# Tuning a minibinder against a RelE/StbE family toxin

A proline at the start of a helix was the landmark of this site, with arginines nearby and a partly hydrophobic sheet beside it. The target was the addiction module RelE/StbE family toxin from the Rhizobium/Agrobacterium group, and the binder was a 77-residue helical minibinder. All structures and binding outcomes here are predictions, with no experimental measurements behind them.

Target sequence: MKIIWTPLGSRDRDDVYDFIEAENPSAAITMDASVEKQLLHLALHPKLGRPGRVAGTRELVIHPRYMIIYDIEADHIRILRLLHTARQWPPRKS

Starting binder: MSIYEEFKKKYKEYLEVVKKVEPDISPEEIYNGGGKKRREIEKLGLKNPEYKKILDKEREADEVLEELVEEILKELQ

The predicted pose of the binder on its target:
């Protein structure tokens, strides 16, 4: 099944990459490769994540610190958001 | 309408505008290559209303996805 990223989901992924890269460029590359590998598994098993807290979505922890929110369309999986698993309450903007 | 149904509506509107203005590129290609095409569209949108509409519809869909996360966080209160 094909994987498609929303605009905001794509920016979430870039933000995570940039955040890690600022401290450790090698770790950023490794983490981004791990995301790709997890998405290959998801493409083979679209229901791998749990039903999400928002009805119609699903959630999958792809790394101890990160999860995705996604949905399943007829011919593709759509990544809506990529979020930190330990998010602040409420969310903060820098 | 639920926040998820609102997202689906706004995302479909975004896809329709992208197809009208940039029929030869798929929406996921906009963010490939380090975002080069996305930055190009952003610059064009400063002077071209059709490209600005892509950016406006993208923002509308993004805002719904921001609200979606906020709804998740409210559940924990």
């Amino acid at each position: 099944m094909k994987i498609i990223w929303t605009p905001l989901g794509s920016r979430d992924r870039d933000d995570v990459y940039d955040f890690i890269e600022a401290e450790n460029p090698s770790a950023a590359i490794t983490m981004d490769a791990s995301v790709e590998k997890q998405l290959l598994h998801l493409a083979l098993h679209p229901k791998l994540g749990r039903p999400g807290r928002v009805a119609g979505t699903r959630e999958l922890v792809i790394h101890p610190r990160y999860m995705i929110i996604y949905d399943i369309e007829a011919d593709h999986i759509r990544i809506l958001r990529l979020l930190h698993t330990a998010r602040q309450w409420p969310p903060r903007k820098s | 309408m639920s926040i998820y149904e609102e997202f689906k509506k706004k995302y479909k509107e975004y896809l329709e505008v992208v197809k009208k203005v940039e029929p030869d590129i798929s929406p996921e290609e906009i963010y490939n290559g380090g975002g080069k095409k996305r930055r190009e569209i952003e610059k064009l949108g400063l002077k071209n209303p059709e490209y600005k509409k892509i950016l406006d519809k993208e923002r509308e869909a993004d805002e719904v996805l921001e609200e979606l996360v906020e709804e998740i966080l409210k559940e924990l209160q």

Initially, binder helix 1 reached from target G56 and T57 across to that proline, P7. Helices 2 and 3 sat near target R11, while helix 4 ran from target L8 over the sheet to the R53/V54 loop. Each variant was made from, and compared with, the best design so far, called the parent sequence.

## Helix 4 and the aromatic face of helix 1

D62S+V69I ranked far lower than the starting sequence. Binder D62 had hydrogen-bonded to the backbone of target L8 and formed a salt bridge with target R11, whereas serine only rested against L8. Binder Y31 also lost its hydrogen bond to R11. The new isoleucine kept valine's contacts with target R81 and L83, and binder L76 gained a backbone hydrogen bond to target R87. The lost polar network was a plausible cause, though neither mutation was tested alone.

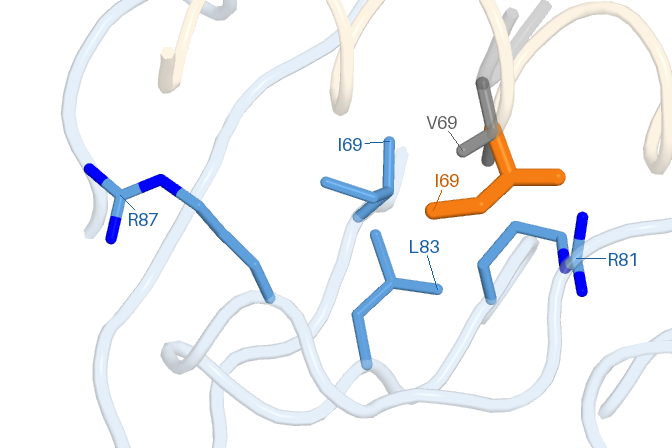
V69I beside target I69, R81, L83 and R87, with the old side chain gray, the new one orange and target residues blue. In every panel, a dashed line is a polar contact in that particular model; only those that persist from model to model count as bonds in the text.

With Y4E+L68F+I72V, the modelled interaction got much weaker, and the binder could not be placed reliably. Binder Y4 had covered target G56 and T57 and hydrogen-bonded to D71, while binder L68 and I72 shared target V54 and I69. Glutamate may have been repelled by D71, and resizing both aliphatic residues may have spoiled their fit.

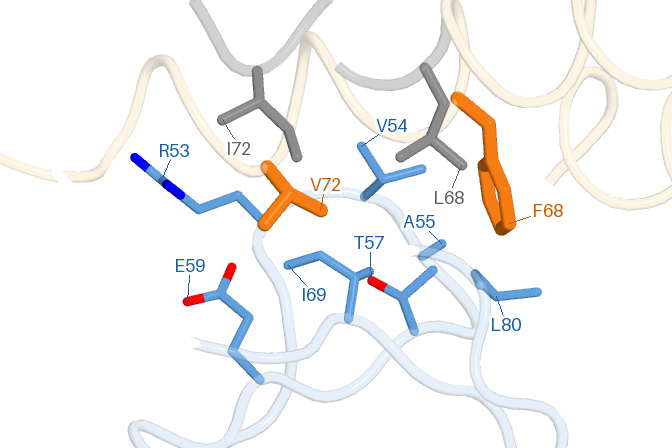
I72V and L68F near target R53, V54, T57 and I69.

K10L+V69F was expected to reduce affinity. Binder position 10 made no lasting contact with either side chain. At 69, phenylalanine kept target R81 but left L83 for V54 and I69. Despite some gains elsewhere, binder F7 lost target T6 and R78, and binder Y31 lost its bond to target R11, suggesting that the bulky ring shifted the binder.

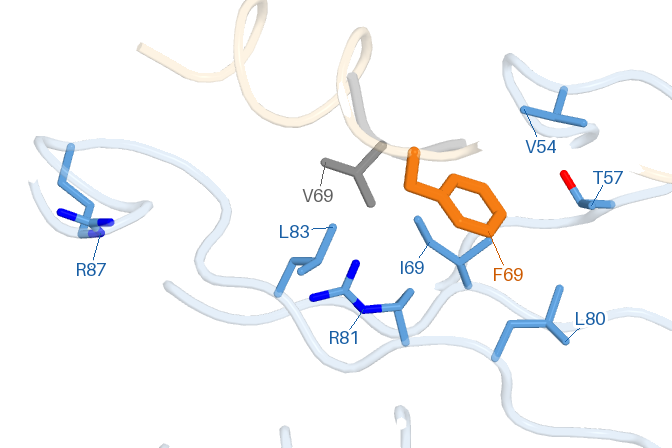
V69F among target V54, I69, R81 and L83.

Y4F+E58A+I72K was predicted to be severely damaging. No trustworthy complex emerged, so only the old contacts offered clues. Phenylalanine lacked the hydroxyl for bonding to target D71, alanine could not replace the salt bridge from binder E58 to target R11, and lysine brought positive charge toward target R53 and the hydrophobic V54 and I69.

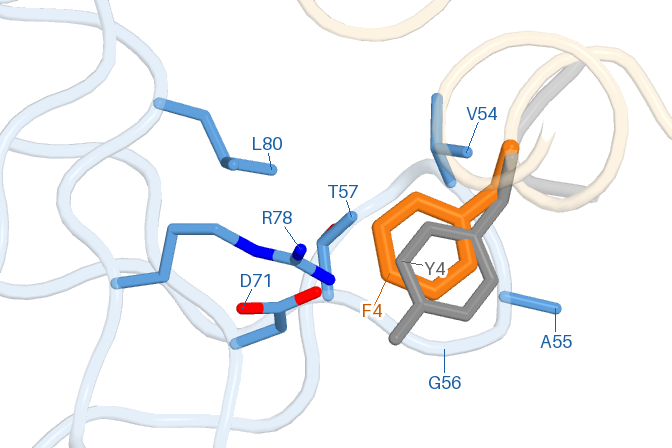
Y4F laid onto the parent's pose, near target G56, T57, D71 and L80.

F7L+D62E+L65V also ranked far lower, and its binding mode was uncertain. Binder F7 had lain against target T6, R78 and L80, with binder L65 against target T6, L8, L80 and R81. Shrinking both probably hollowed out the middle of the interface, and the longer glutamate may have missed the hydrogen bond to the L8 backbone.

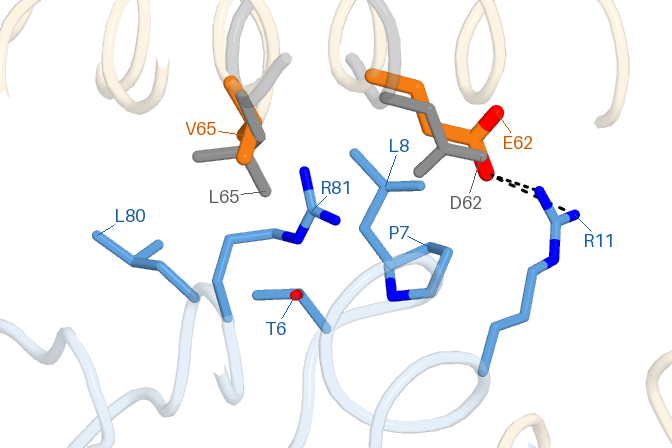
L65V and D62E beside target T6, L8, R11, L80 and R81.

The modelled interaction got weaker with Y11D+E75F. Binder Y11 had leaned on target T6 and R78, and aspartate exchanged that for a salt bridge with R78. Phenylalanine at 75 stayed against target R53. Helix 2 picked up target K2 and I4, but binder F7, Y14 and Y31 lost contact with target T6, P7 and S10, respectively. The new charge pair apparently did not repay the lost packing.

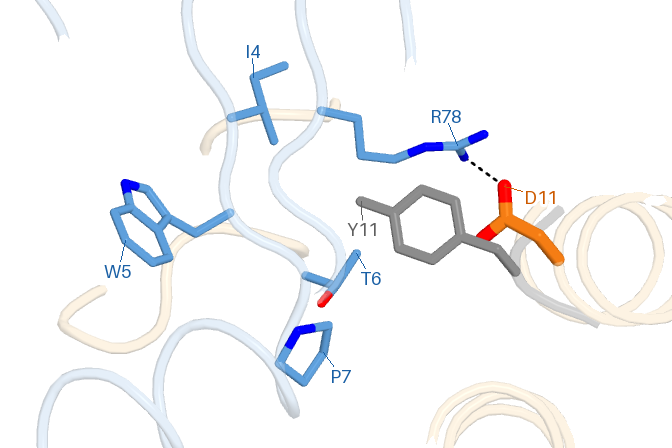
Y11D near target T6, P7 and R78.

Y11E+L68H was expected to reduce affinity sharply. The complex was too uncertain to read, but the mutations removed the ring over target T6 and R78 and put a polar side chain where leucine had met target V54 and I69. Either could have cost useful nonpolar burial.

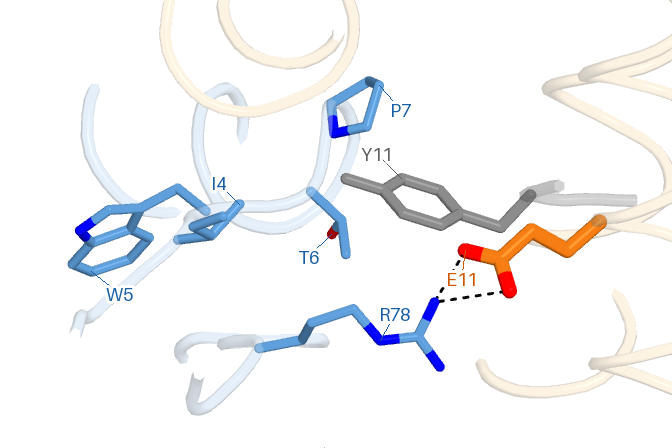
Y11E with target T6, P7 and R78.

F7Y+L68M ranked far below the parent sequence. Tyrosine kept target L80 but lost T6 and R78, and methionine kept target V54 but lost I69. Binder L65 also came away from T6, and binder Y31 lost its hydrogen bond to target R11. Such losses from conservative mutations suggested a surface sensitive to side-chain shape.

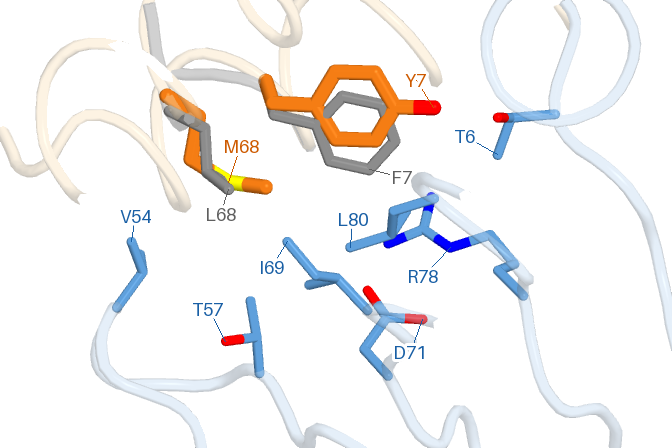
F7Y and L68M near target T6, V54, I69, R78 and L80.

## Helix 2 and the target's proline

Y14I+Y31F+L73A was predicted to be highly damaging. Isoleucine at 14 no longer reached target P7. Phenylalanine at 31 held P7 but lost target S10 and, lacking a hydroxyl, the hydrogen bond to R11. Binder E58 lost its salt bridge to that arginine too. Position 73 only grazed the target before and after, so the changes around P7 seemed the likelier cause.

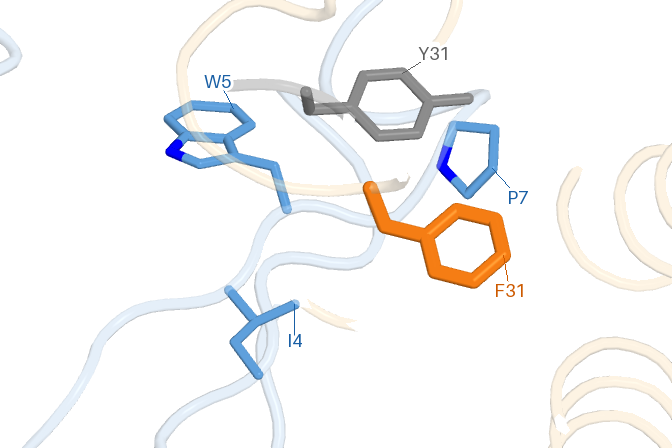
Y31F near target I4, W5 and P7, with the old binder laid onto the new pose.

Y31N+E67W+E75Q ranked higher and became the parent sequence. Asparagine gave up tyrosine's bond to target R11, but settled against W5, T6 and P7, hydrogen-bonded to the W5 backbone and used its own backbone to bond to S10. Neighbouring binder N32 gained hydrogen bonds to the backbone of target I3 and W5, and binder R38 reached P7. The smaller residue probably let helix 2 approach the target's first strand, whose backbone groups suited amide side chains.

On helix 4, Q75 stayed against target R53 and added a hydrogen bond to its backbone, while W67, like the glutamate before it, made no steady contact. The contacts pointed to positions 31 and 75, without separating their contributions.

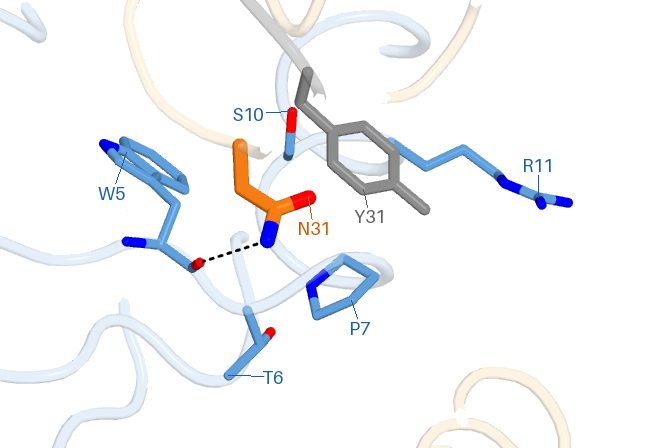
Y31N beside target W5, T6, P7, S10 and R11.

## The centre of the interface and its rim

Against this new parent, Y4Q+L65I+L68I made the modelled interaction much weaker. No dependable pose was found. Isoleucine branches closer to the backbone than leucine, so it may have fitted poorly against target T6, L8 and L80 at position 65, or target V54 and I69 at 68. Glutamine also removed the ring over target G56 and T57.

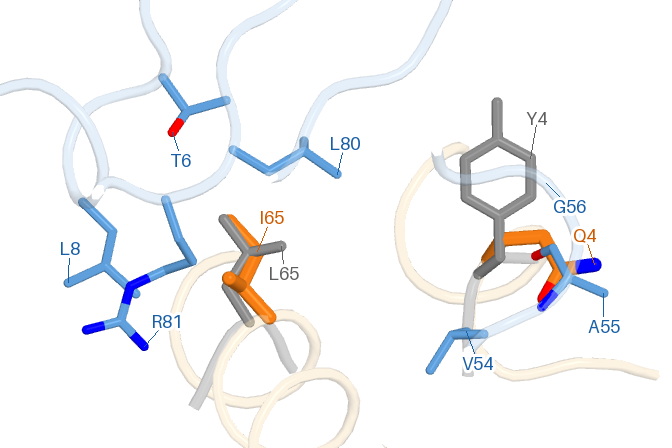
L65I and Y4Q near target T6, L8, G56, L80 and R81.

E28R+L65S ranked lower. Arginine traded the salt bridge with target K2 for one with D75, along with contacts to target I4 and H76. Serine kept the backbone hydrogen bond to target R81 but lost all of leucine's packing, and binder N31 lost its bond to target W5. The gains at the rim seemed too small to offset a gap in the centre.

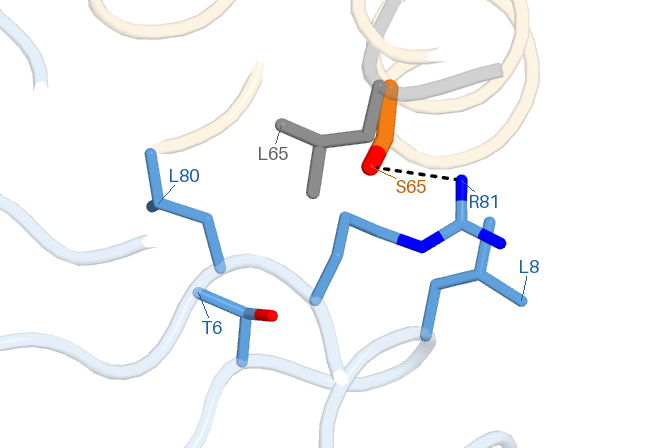
L65S among target T6, L8, L80 and R81.

A large drop in affinity was predicted for P27D+D62A+V69I. Position 27 went from brushing target I4 to no steady contact, and position 69 again kept target R81 and L83. Alanine at 62 lost the hydrogen bond to target L8 and scarcely reached it, while binder N31 came off target W5. This again implicated binder D62, but both D62S and D62A came with V69I, so a cost from the isoleucine could not be excluded.

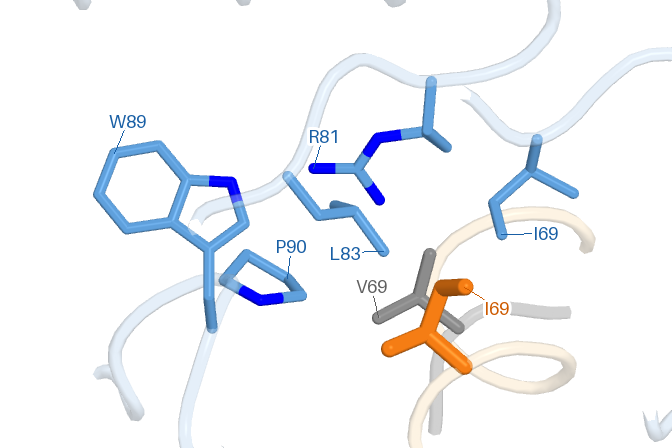
V69I near target I69, R81, L83, W89 and P90.

I3F+Y14W+L76N was predicted to be strongly damaging. Binder position 3 lost its faint contact with target V54, tryptophan stayed on target P7, and asparagine retained little of leucine's contact with target R53. Binder F7, N31 and R38 lost target R78, T6 and P7, respectively. These scattered changes did not clearly explain the size of the drop.

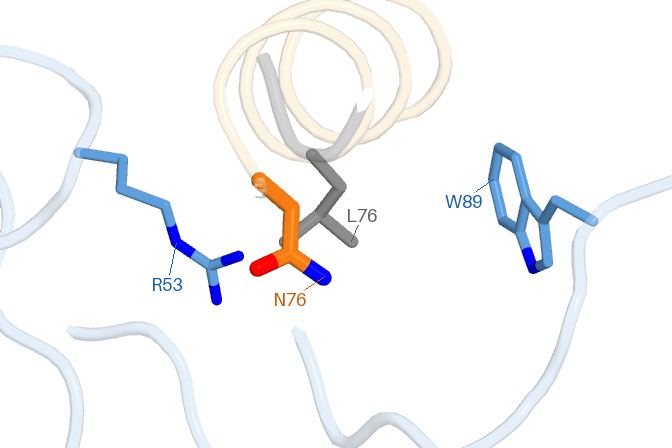
L76N beside target R53 and W89.

Y14R+E42S+Q75I ranked much lower and gave no convincing docked structure. In the parent, binder Y14 had touched target P7, binder E42 had paired with target R11, and binder Q75 had bonded to the backbone of target R53. Adding an arginine while removing an acid probably suited this basic surface poorly, and isoleucine offered no side-chain hydrogen bond.

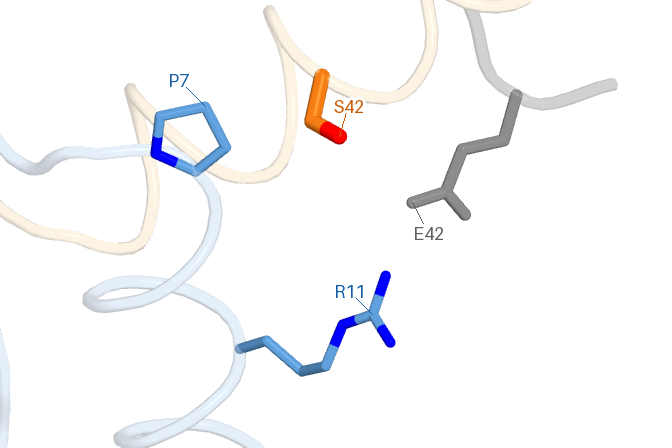
E42S laid onto the parent's pose, with target P7 and R11.

## The target's glycine loop and helix face

Y4M+E58Q was expected to enhance affinity, and both mutations were carried into the parent sequence. Methionine lost the hydrogen bond to target D71 but still lay against G56, T57 and D71, and it also reached L80. Position 58, by then without its early salt bridge, touched target P7 before and after.

Binder I3 settled onto target V54, and binder K8 gained a salt bridge with target E73, though it also approached the like-charged R78. Binder N31 lost its hydrogen bond to target W5. A flexible nonpolar side chain may have seated helix 1 better, but a contribution from E58Q remained possible.

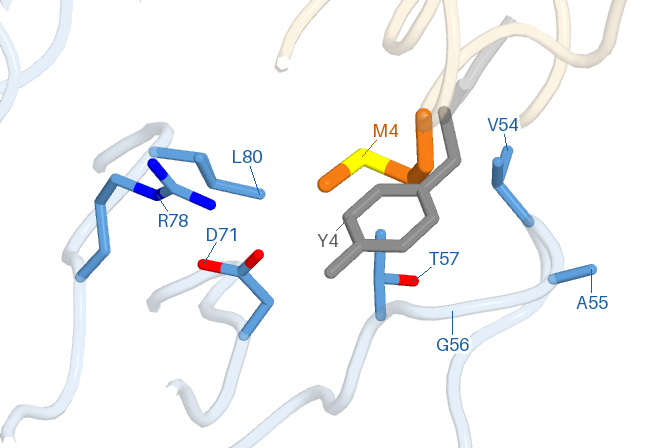
Y4M among target G56, T57, D71 and L80.

With E28Q+R38Q+L68F, the modelled interaction became far weaker. Position 28 lost its salt bridge with target K2 and moved to I4. Binder R38 had spanned target P7, S10 and R11, hydrogen-bonding to S10 and pairing with D14, whereas glutamine held none of these. Binder R39 lost its own bridge to D14. Phenylalanine at 68 extended beyond target V54 to T57, I69 and L80, but the added packing apparently could not replace the charge pairs, and may itself have crowded helix 4.

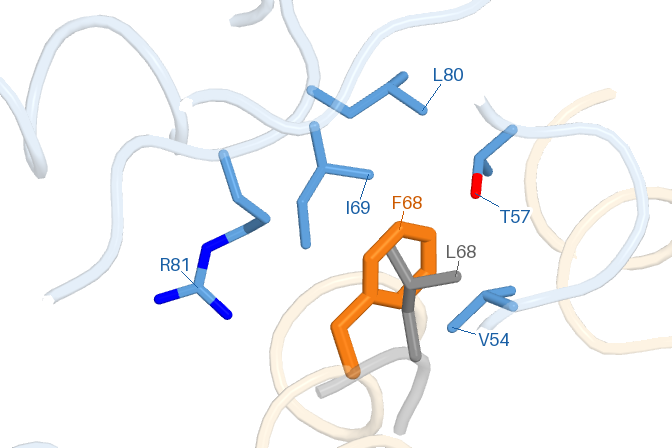
L68F against target V54, T57, I69, L80 and R81.

Y11W+R38Y+Q58L ranked below the parent sequence. Tryptophan added target T6 and P7 to its R78 contact, though binder F7 lost T6 and binder Y14 lost P7. Leucine at 58 stayed on P7. Tyrosine at 38 kept only P7, giving up the bonds to target S10 and D14. Both replacements of R38 were thus consistent with a useful arginine, despite its closeness to target R11.

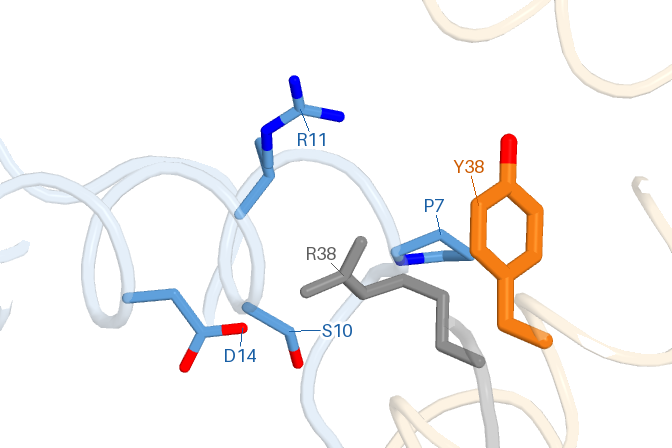
R38Y beside target P7, S10, R11 and D14.

D62R+L65D+E66R was predicted to be very damaging, leaving the binder's placement unresolved. The mutations removed the aspartate that bonded to target L8 and put a charge where leucine had covered target T6, L8 and L80. Binder E66 had only skimmed the surface, but arginines at 62 and 66 may have been repelled by target R11 and R81.

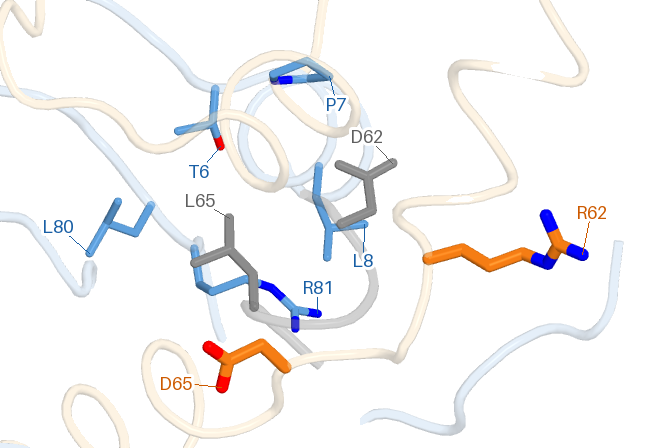
L65D and D62R laid onto the parent's pose, near target T6, L8, L80 and R81.

## What this target wanted from a binder

The best design carried Y4M+Y31N+E58Q+E67W+E75Q. It ranked far higher than the start, and its interface was predicted with confidence.

Final binder: MSIMEEFKKKYKEYLEVVKKVEPDISPEEINNGGGKKRREIEKLGLKNPEYKKILDKQREADEVLEWLVEEILKQLQ

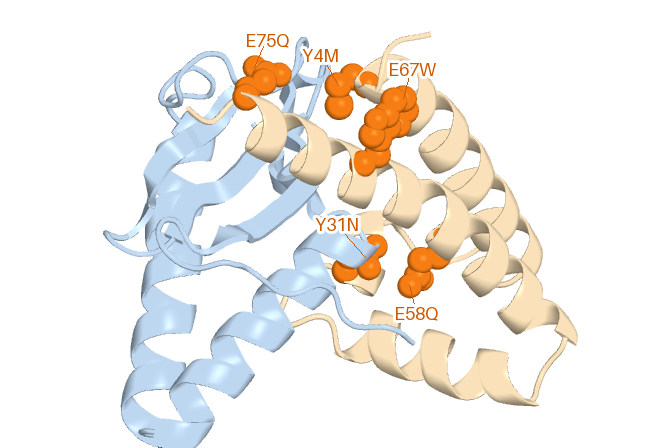
The whole final complex, with the target pale blue, the binder pale orange and side chains that differ from the start as orange spheres.

The predictions favored a closely fitted nonpolar centre, with binder F7 and L65 over target T6 and L80, binder L68 and I72 on target V54, and binder V69 against target R81 and L83. Tyrosines at binder positions 11 and 14 covered target R78 and P7, and methionine at 4 suited the target's glycine loop.

Around that centre, they favored polar side chains that could reach the target's backbone: binder N32 to target I3 and W5, binder D62 to target L8, and binder Q75 to target R53, with a compact asparagine at 31 beside the proline. At the rim, binder K8 paired with target E73, binder E28 with target K2, and binder R38 and R39 with target D14.

Because mutations always came in groups, the preferences at single positions remained inferences. On that evidence, the changes to avoid were shrinking, rebranching or charging the central leucines, enlarging positions 68 and 69, placing acids at 11, and replacing D62 or R38. Extra contacts did not improve the predicted binding when central packing or the rim's charge pairs were given up in exchange.